# Substitutions in an antibody against a Streptomyces protein

This antibody Fv covers a patch of strands and loops on a carboxypeptidase regulatory-like domain-containing protein from Streptomyces, where hydrophobic and charged side chains lie close together.

Target: MADEIGAEALIIRGRVRDSLGVALPRAVVTLSGAGGGRHLVKTRSAEDGGFTVIAPTHGEYLLAAFSPQLGSQSVAVRLDGRPVEVEFHIDVPGVPGVVPET

Starting design: VH: QVQLQQSGPRLVRPSQTLSLTCAISGDSISNTRSIWSWIRQSPSRGLEWLGRTRLYYRWNNDYAVSVKSRITVNPDTSRNQFTLQLNSVTPEDTALYYCARAAFDGSYNFEGFAYWGQGTLVTVSS VL: QSALTQPASVSGSPGQSITISCTGTSSDVEDFRFLSWYQQHPDKAPKVLLYEVTERRSGVSSRFSGSKSGNTASLTISGLQAEDQADYHCSSFGNHKYIVFGGGTKLTVL

Folding the sequences together gives this model.
Amino acid sequence: MADEIGAEALIIRGRVRDSLGVALPRAVVTLSGAGGGRHLVKTRSAEDGGFTVIAPTHGEYLLAAFSPQLGSQSVAVRLDGRPVEVEFHIDVPGVPGVVPET
Amino acid sequence: QVQLQQSGPRLVRPSQTLSLTCAISGDSISNTRSIWSWIRQSPSRGLEWLGRTRLYYRWNNDYAVSVKSRITVNPDTSRNQFTLQLNSVTPEDTALYYCARAAFDGSYNFEGFAYWGQGTLVTVSS
Amino acid sequence: QSALTQPASVSGSPGQSITISCTGTSSDVEDFRFLSWYQQHPDKAPKVLLYEVTERRSGVSSRFSGSKSGNTASLTISGLQAEDQADYHCSSFGNHKYIVFGGGTKLTVL
Repeated sequence: MADEIGAEALIIRGRVRDSLGVALPRAVVTLSGAGGGRHLVKTRSAEDGGFTVIAPTHGEYLLAAFSPQLGSQSVAVRLDGRPVEVEFHIDVPGVPGVVPET
Repeated sequence: QVQLQQSGPRLVRPSQTLSLTCAISGDSISNTRSIWSWIRQSPSRGLEWLGRTRLYYRWNNDYAVSVKSRITVNPDTSRNQFTLQLNSVTPEDTALYYCARAAFDGSYNFEGFAYWGQGTLVTVSS
Repeated sequence: QSALTQPASVSGSPGQSITISCTGTSSDVEDFRFLSWYQQHPDKAPKVLLYEVTERRSGVSSRFSGSKSGNTASLTISGLQAEDQADYHCSSFGNHKYIVFGGGTKLTVL
């Protein structure tokens, strides 16, 4: 099982969008330990909302995205030998949260 | 150039509603990269953000916890302005009130509050 | 008290450099990516100097610079001048979309 621990096994990637599916550029994406606390990694989402975070080790983490316009969303992430994809959908208050991108 | 012009009464009696207006020139209140805020300043509390309105699909408001039960910030798109209403005022609401614009630039960098109204000193007294 | 703590006052002599600190006091404000600095002279509205920690607003002197280390952001004024005598405020977003100001720092030029 040591062969399954590669650089890609520590990657968390995805996009930050609002709850209507619109990309949120320059949102702050942070990685913390599972109980929260100090940010281990920080990045900003790209123009298309995309982000990539490389965790220091395998384990349990809290991944959060913050948009100054809408607020934040947090997701628990477990890195145990595969890269993880996370899609943030930060709520737009007062608008039904259906994402019709099918 | 963006300019913010405030208007409203300078003396309000306790228990009444404080109402101020901020007229915008050089930008649209419907600019989705702009955040329209009310901020007040007093010797005892310093600068205190009260609340904001912004257009993101729909008008969205956020208010400081300290005033959220009493505050309303309303956009007025037809007049390109926004208002503050603070209900049930007490003498502790005596302060210099500012409207301010914070914005994101074309690359979505947050520019802070780059534009402020001239300020309105509101006294709450019998 | 404010979640952003500033010293009440600082002083310096003309030509010196001074630093004003802004310290986050809760996890809600530990991310200073949206931190702004404002200068306020008596009887005037605040004027933004820096935004996003280090970015200078157009027309602001290069004598003003910003930095961050841990949960403390710093405004540095080099080559101190008489007109720098003013109040200085930091501001940032909290985790719940609220905007927070520090308590303010009065700079006296000796």

All structures and binding effects described here come from computational prediction, not from experiments. H: and L: mark the antibody's heavy and light chains, and unprefixed residues belong to the target. Numbering runs sequentially along each chain. Each variant is built on and compared with the working design, initially the starting sequence, and substitutions carry forward only where stated.

## H:N109R/L:E30D/L:K97R

H:Asn109 hydrogen-bonds to Arg26, L:Glu30 grazes Gly37 and Arg38, and L:Lys97 lies against Leu70 and Gly71. How do these substitutions fare?

The variant ranks far lower and cannot be placed confidently on the target. H:Arg109 might repel Arg26, though its effect is not isolated.

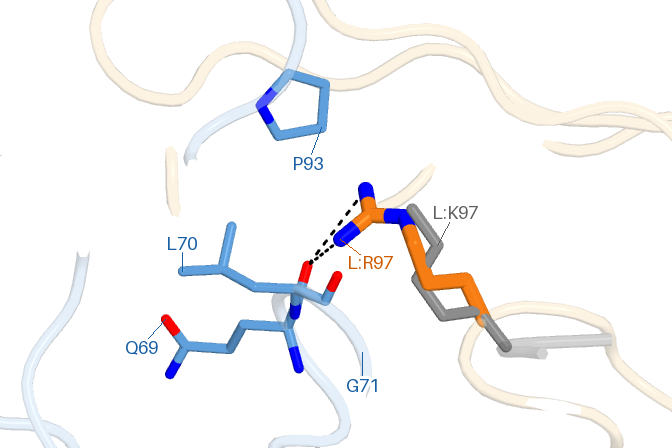
L:K97R near Gln69, Leu70 and Gly71, with the old side chain gray, the new orange and target residues blue. These views use one predicted model apiece and draw its polar contacts as dashes; the description keeps to bonds found in a majority of the models.

## H:N109S/L:F32R

What if serine replaces H:Asn109 beside Arg26, while L:Phe32, which lacks a steady contact, becomes arginine?

The calculation disfavors the pair and yields no reliable pose. Serine may be too short to reach Arg26.

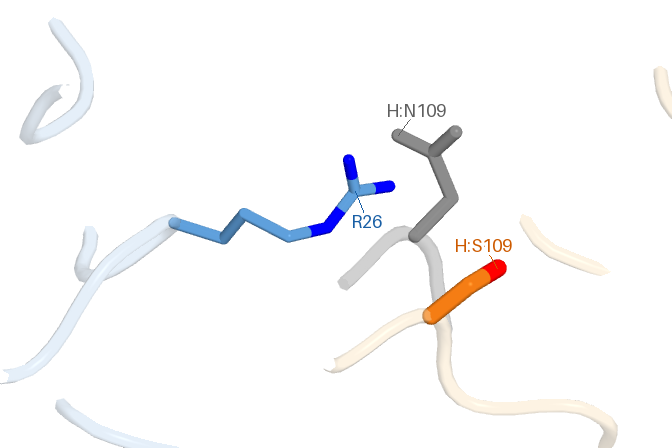
H:N109S beside Arg26.

## H:F110Y

H:Phe110 makes no consistent target contact. Does adding a hydroxyl matter?

It is expected to enhance affinity, and H:F110Y enters the working design. The tyrosine only brushes Pro68, which hardly explains the gain.

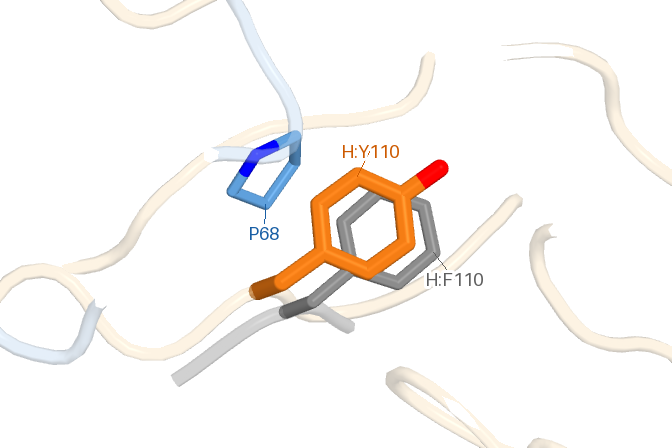
H:F110Y beside Pro68.

## H:R52Y

H:Arg52 hydrogen-bonds to the backbone of Pro68. Can tyrosine take its place?

By the model, this variant is much less likely to bind, and its placement is uncertain. Tyrosine probably cannot reproduce arginine's flexible reach toward the backbone carbonyl.

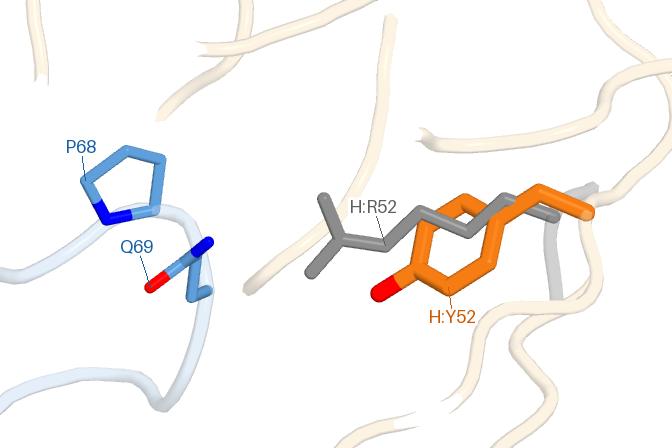
H:R52Y near Pro68 and Gln69.

## H:R52H/H:Y57S/L:E52W

H:Arg52 bonds to Pro68, H:Tyr57 rests on Leu20 and Val92, and L:Glu52 forms salt bridges with Arg26 and Arg44. What follows from replacing all three?

A far weaker binder is expected, with no dependable pose. Losing the hydrogen bond, the packing or the charge pairing could each contribute.

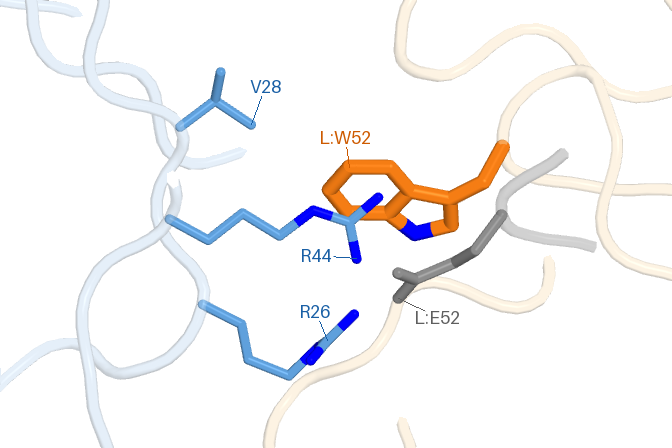
L:E52W near Arg26, Val28 and Arg44.

## H:Y57L/L:E52Y/L:K97S

Suppose leucine replaces H:Tyr57 at Leu20, tyrosine replaces L:Glu52 at Arg26 and Arg44, and serine replaces L:Lys97 at Leu70. Where does this rank?

It ranks far lower, and no convincing complex emerges. Again the acid facing the arginines is gone, a plausible but unseparated cause.

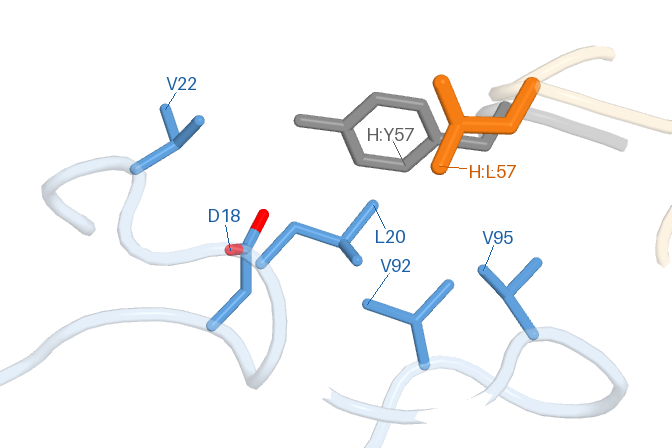
H:Y57L laid onto the earlier pose, near Leu20, Val22 and Val92.

## H:T32S/H:R54F/H:N60M

The backbone of H:Thr32 hydrogen-bonds to Gln69, H:Arg54 bonds to Gln69's backbone, and H:Asn60 touches Pro93. What do serine, phenylalanine and methionine do here?

The calculation favors the trio, and all three join the working design. H:Ser32 keeps the backbone bond, H:Phe54 lies against Gln69, and H:Met60 meets Pro93. Nonpolar packing may suit these target loops, but no single substitution can be credited.

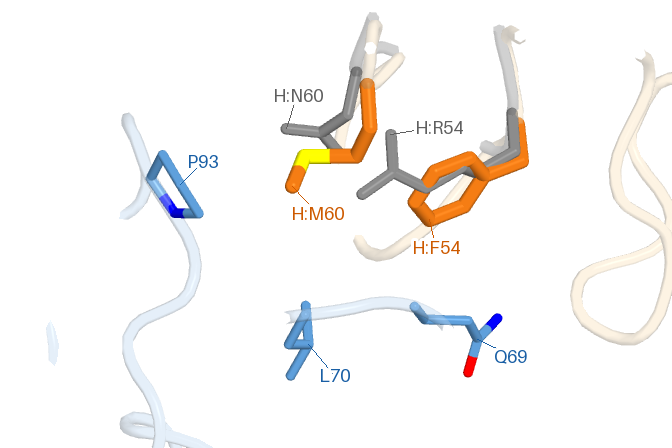
H:R54F/H:N60M near Gln69, Leu70 and Pro93.

## H:Y110F

H:Tyr110 now sits against Pro68. What happens without its hydroxyl?

The variant ranks about the same, so tyrosine stays. Phenylalanine also contacts Pro68, suggesting that the ring suffices in this background, although tyrosine is preferred in the starting one.

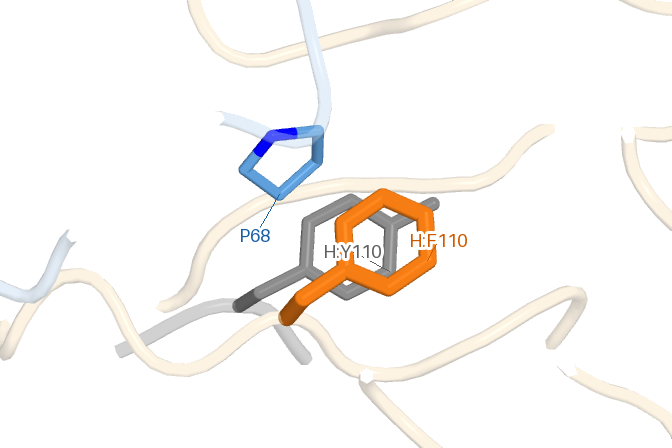
H:Y110F beside Pro68.

## H:F54T/L:K97L

H:Phe54 covers Gln69, while L:Lys97 runs along Leu70 and Gly71. How do threonine and leucine compare?

They are expected to reduce affinity sharply. L:Leu97 touches Pro68 through Gly71 and H:Met60 reaches Leu70, but H:Thr54 has no steady contact. H:Arg52 and H:Phe104 lose contacts with Gln69, as does H:Tyr110 with Pro68, suggesting a looser grip on this loop.

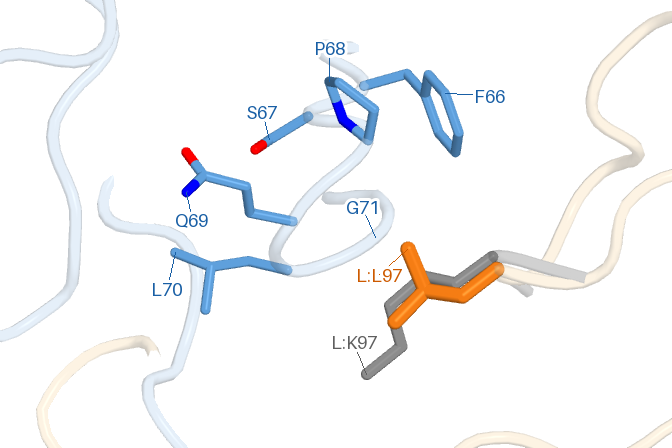
L:K97L beside the stretch from Phe66 to Gly71.

## H:Y56R/L:D31S/L:F32W

H:Tyr56 hydrogen-bonds to Asp18 and nestles against Gln69, Leu70 and Val92. L:Asp31 contacts His39 and Lys42, and L:Phe32 skims Lys42. What does changing them together do?

The result is strongly disfavored by the calculation and lacks a trustworthy pose. Although arginine could pair with Asp18, it may fit the hydrophobic neighbors poorly. The light-chain substitutions could also matter.

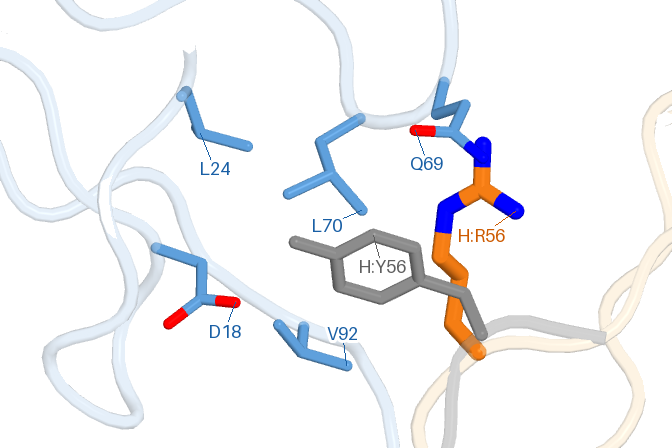
H:Y56R laid onto the earlier pose, near Asp18, Leu70 and Val92.

## H:Y56L/L:F34T

H:Tyr56 bonds to Asp18, and L:Phe34 touches Val28, Arg44, Phe66 and Pro68. How do smaller side chains fare?

Binding becomes much less likely, by the model. The pose shifts, bringing H:Ile35 against Gln69. H:Leu56 touches Leu24, Gln69 and Leu70 without bonding to Asp18, and L:Thr34 retains only Phe66. The rings probably fill space that their replacements cannot.

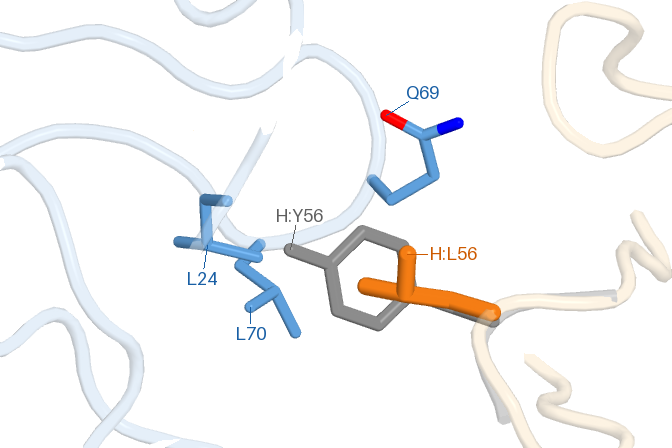
H:Y56L near Leu24, Gln69 and Leu70, with the old binder laid onto the new pose.

## H:M60L/L:E52D

H:Met60 rests on Pro93, and L:Glu52 pairs with Arg26 and Arg44. What comes of a branched side chain and a shorter acid?

This variant is expected to be a stronger binder and becomes the working design. H:Leu60 still meets Pro93, while L:Asp52 bridges only to Arg44. These contacts do not explain the improvement.

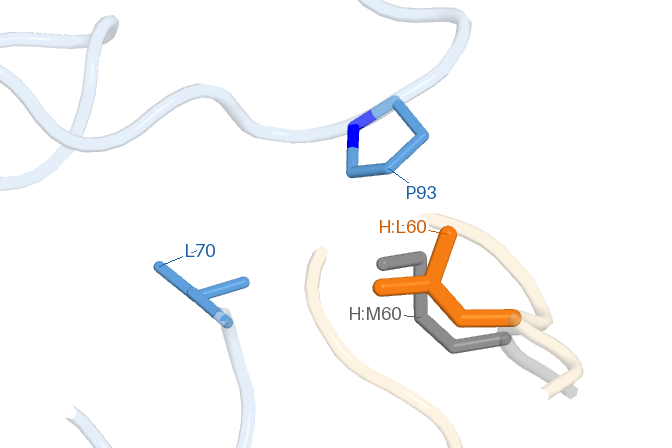
H:M60L near Leu70 and Pro93.

## H:Y57R/H:S107Y/H:Y110R

H:Tyr57 contacts Leu20, H:Ser107 grazes Arg26, and H:Tyr110 lies on Pro68. What is the effect of two arginines and a new tyrosine?

The variant ranks far lower. H:Arg57 gains a salt bridge to Asp18 and touches Leu20, Val22 and Val92, and H:Tyr107 meets Arg26, but H:Arg110 loses Pro68. That loss, or the cost of burying charge, may outweigh the gains.

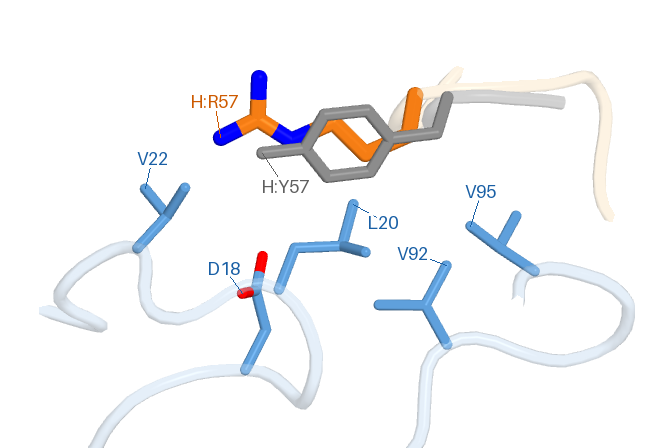
H:Y57R near Asp18, Leu20, Val22 and Val92.

## H:F104L/H:S107G/L:R33D

H:Phe104 covers Pro68 and Gln69, H:Ser107 brushes Arg26, and L:Arg33 lies on Phe66 while hydrogen-bonding to Ser72. What if all three shrink?

A large drop in affinity is expected. H:Leu104 keeps only Gln69, and H:Gly107 still skims Arg26. L:Asp33 trades its contacts for a salt bridge with Lys42, which also lies near the like-charged L:Lys68. Reduced packing on Phe66 and Pro68 may be responsible.

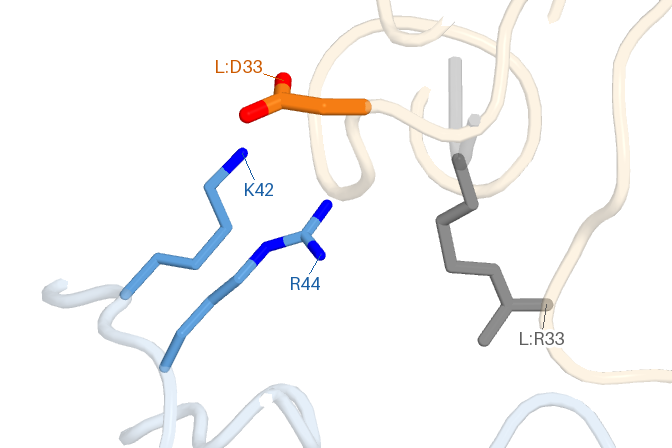
L:R33D near Lys42 and Arg44, with the old binder laid onto the new pose.

## L:R33H

How does histidine alone compare with L:Arg33 at Phe66 and Ser72?

Predicted affinity is essentially unchanged, and arginine stays. L:His33 keeps Phe66 and hydrogen-bonds to Lys42, while L:Asp31 loses its backbone bond to Lys42 and L:Lys68 comes near that positive charge. Gains and losses may cancel.

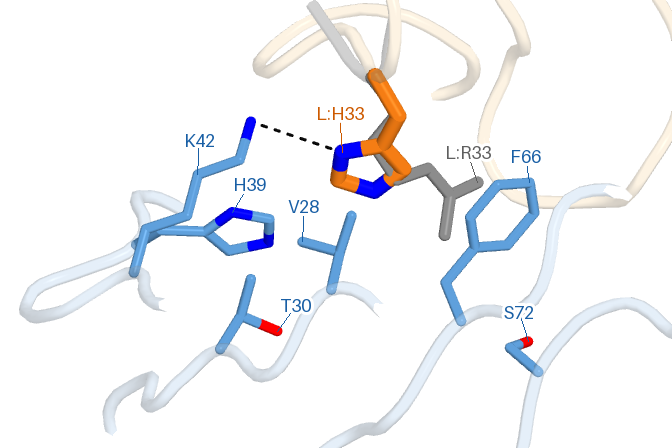
L:R33H near Lys42, Phe66 and Ser72.

## What the target wants from a binder

The best design overall carries H:T32S/H:R54F/H:N60L/H:F110Y/L:E52D. It ranks far higher than the start, with a confidently predicted interface.

Final design: VH: QVQLQQSGPRLVRPSQTLSLTCAISGDSISNSRSIWSWIRQSPSRGLEWLGRTFLYYRWLNDYAVSVKSRITVNPDTSRNQFTLQLNSVTPEDTALYYCARAAFDGSYNYEGFAYWGQGTLVTVSS VL: QSALTQPASVSGSPGQSITISCTGTSSDVEDFRFLSWYQQHPDKAPKVLLYDVTERRSGVSSRFSGSKSGNTASLTISGLQAEDQADYHCSSFGNHKYIVFGGGTKLTVL

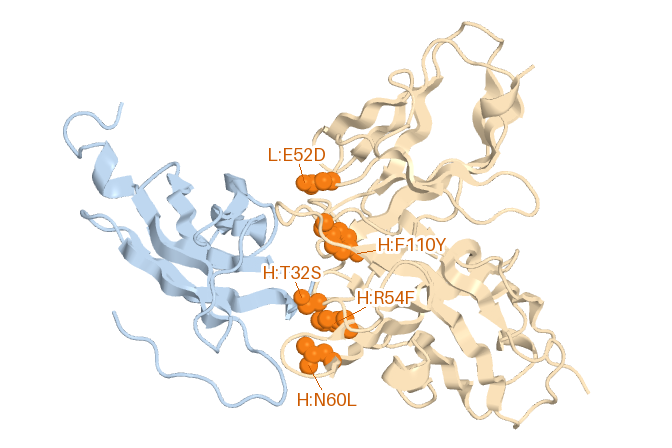
The final complex, with the target pale blue, the binder pale orange and side chains that differ from the start as orange spheres.

The predictions favor surrounding the loop from Pro68 to Gly71. H:Arg52 supplies hydrogen bonds to its backbone, with L:Lys97 and aromatic rings at H:54, H:56, H:104, H:110, L:34 and L:93 packed around it. H:Tyr56 also bonds to Asp18, and nonpolar H:Leu60 meets Pro93.

Toward the basic strands, they favor acids at L:52 for Arg44 and L:31 for Lys42, with neutral H:Asn109 bonding to Arg26. Either arginine or histidine at L:33 can cover Phe66.

They argue against tyrosine at H:52 and, less directly because those substitutions come in groups, against removing the L:52 acid, placing positive charge beside Arg26, or trading interface rings for small or charged side chains. A new salt bridge does not by itself ensure a higher rank.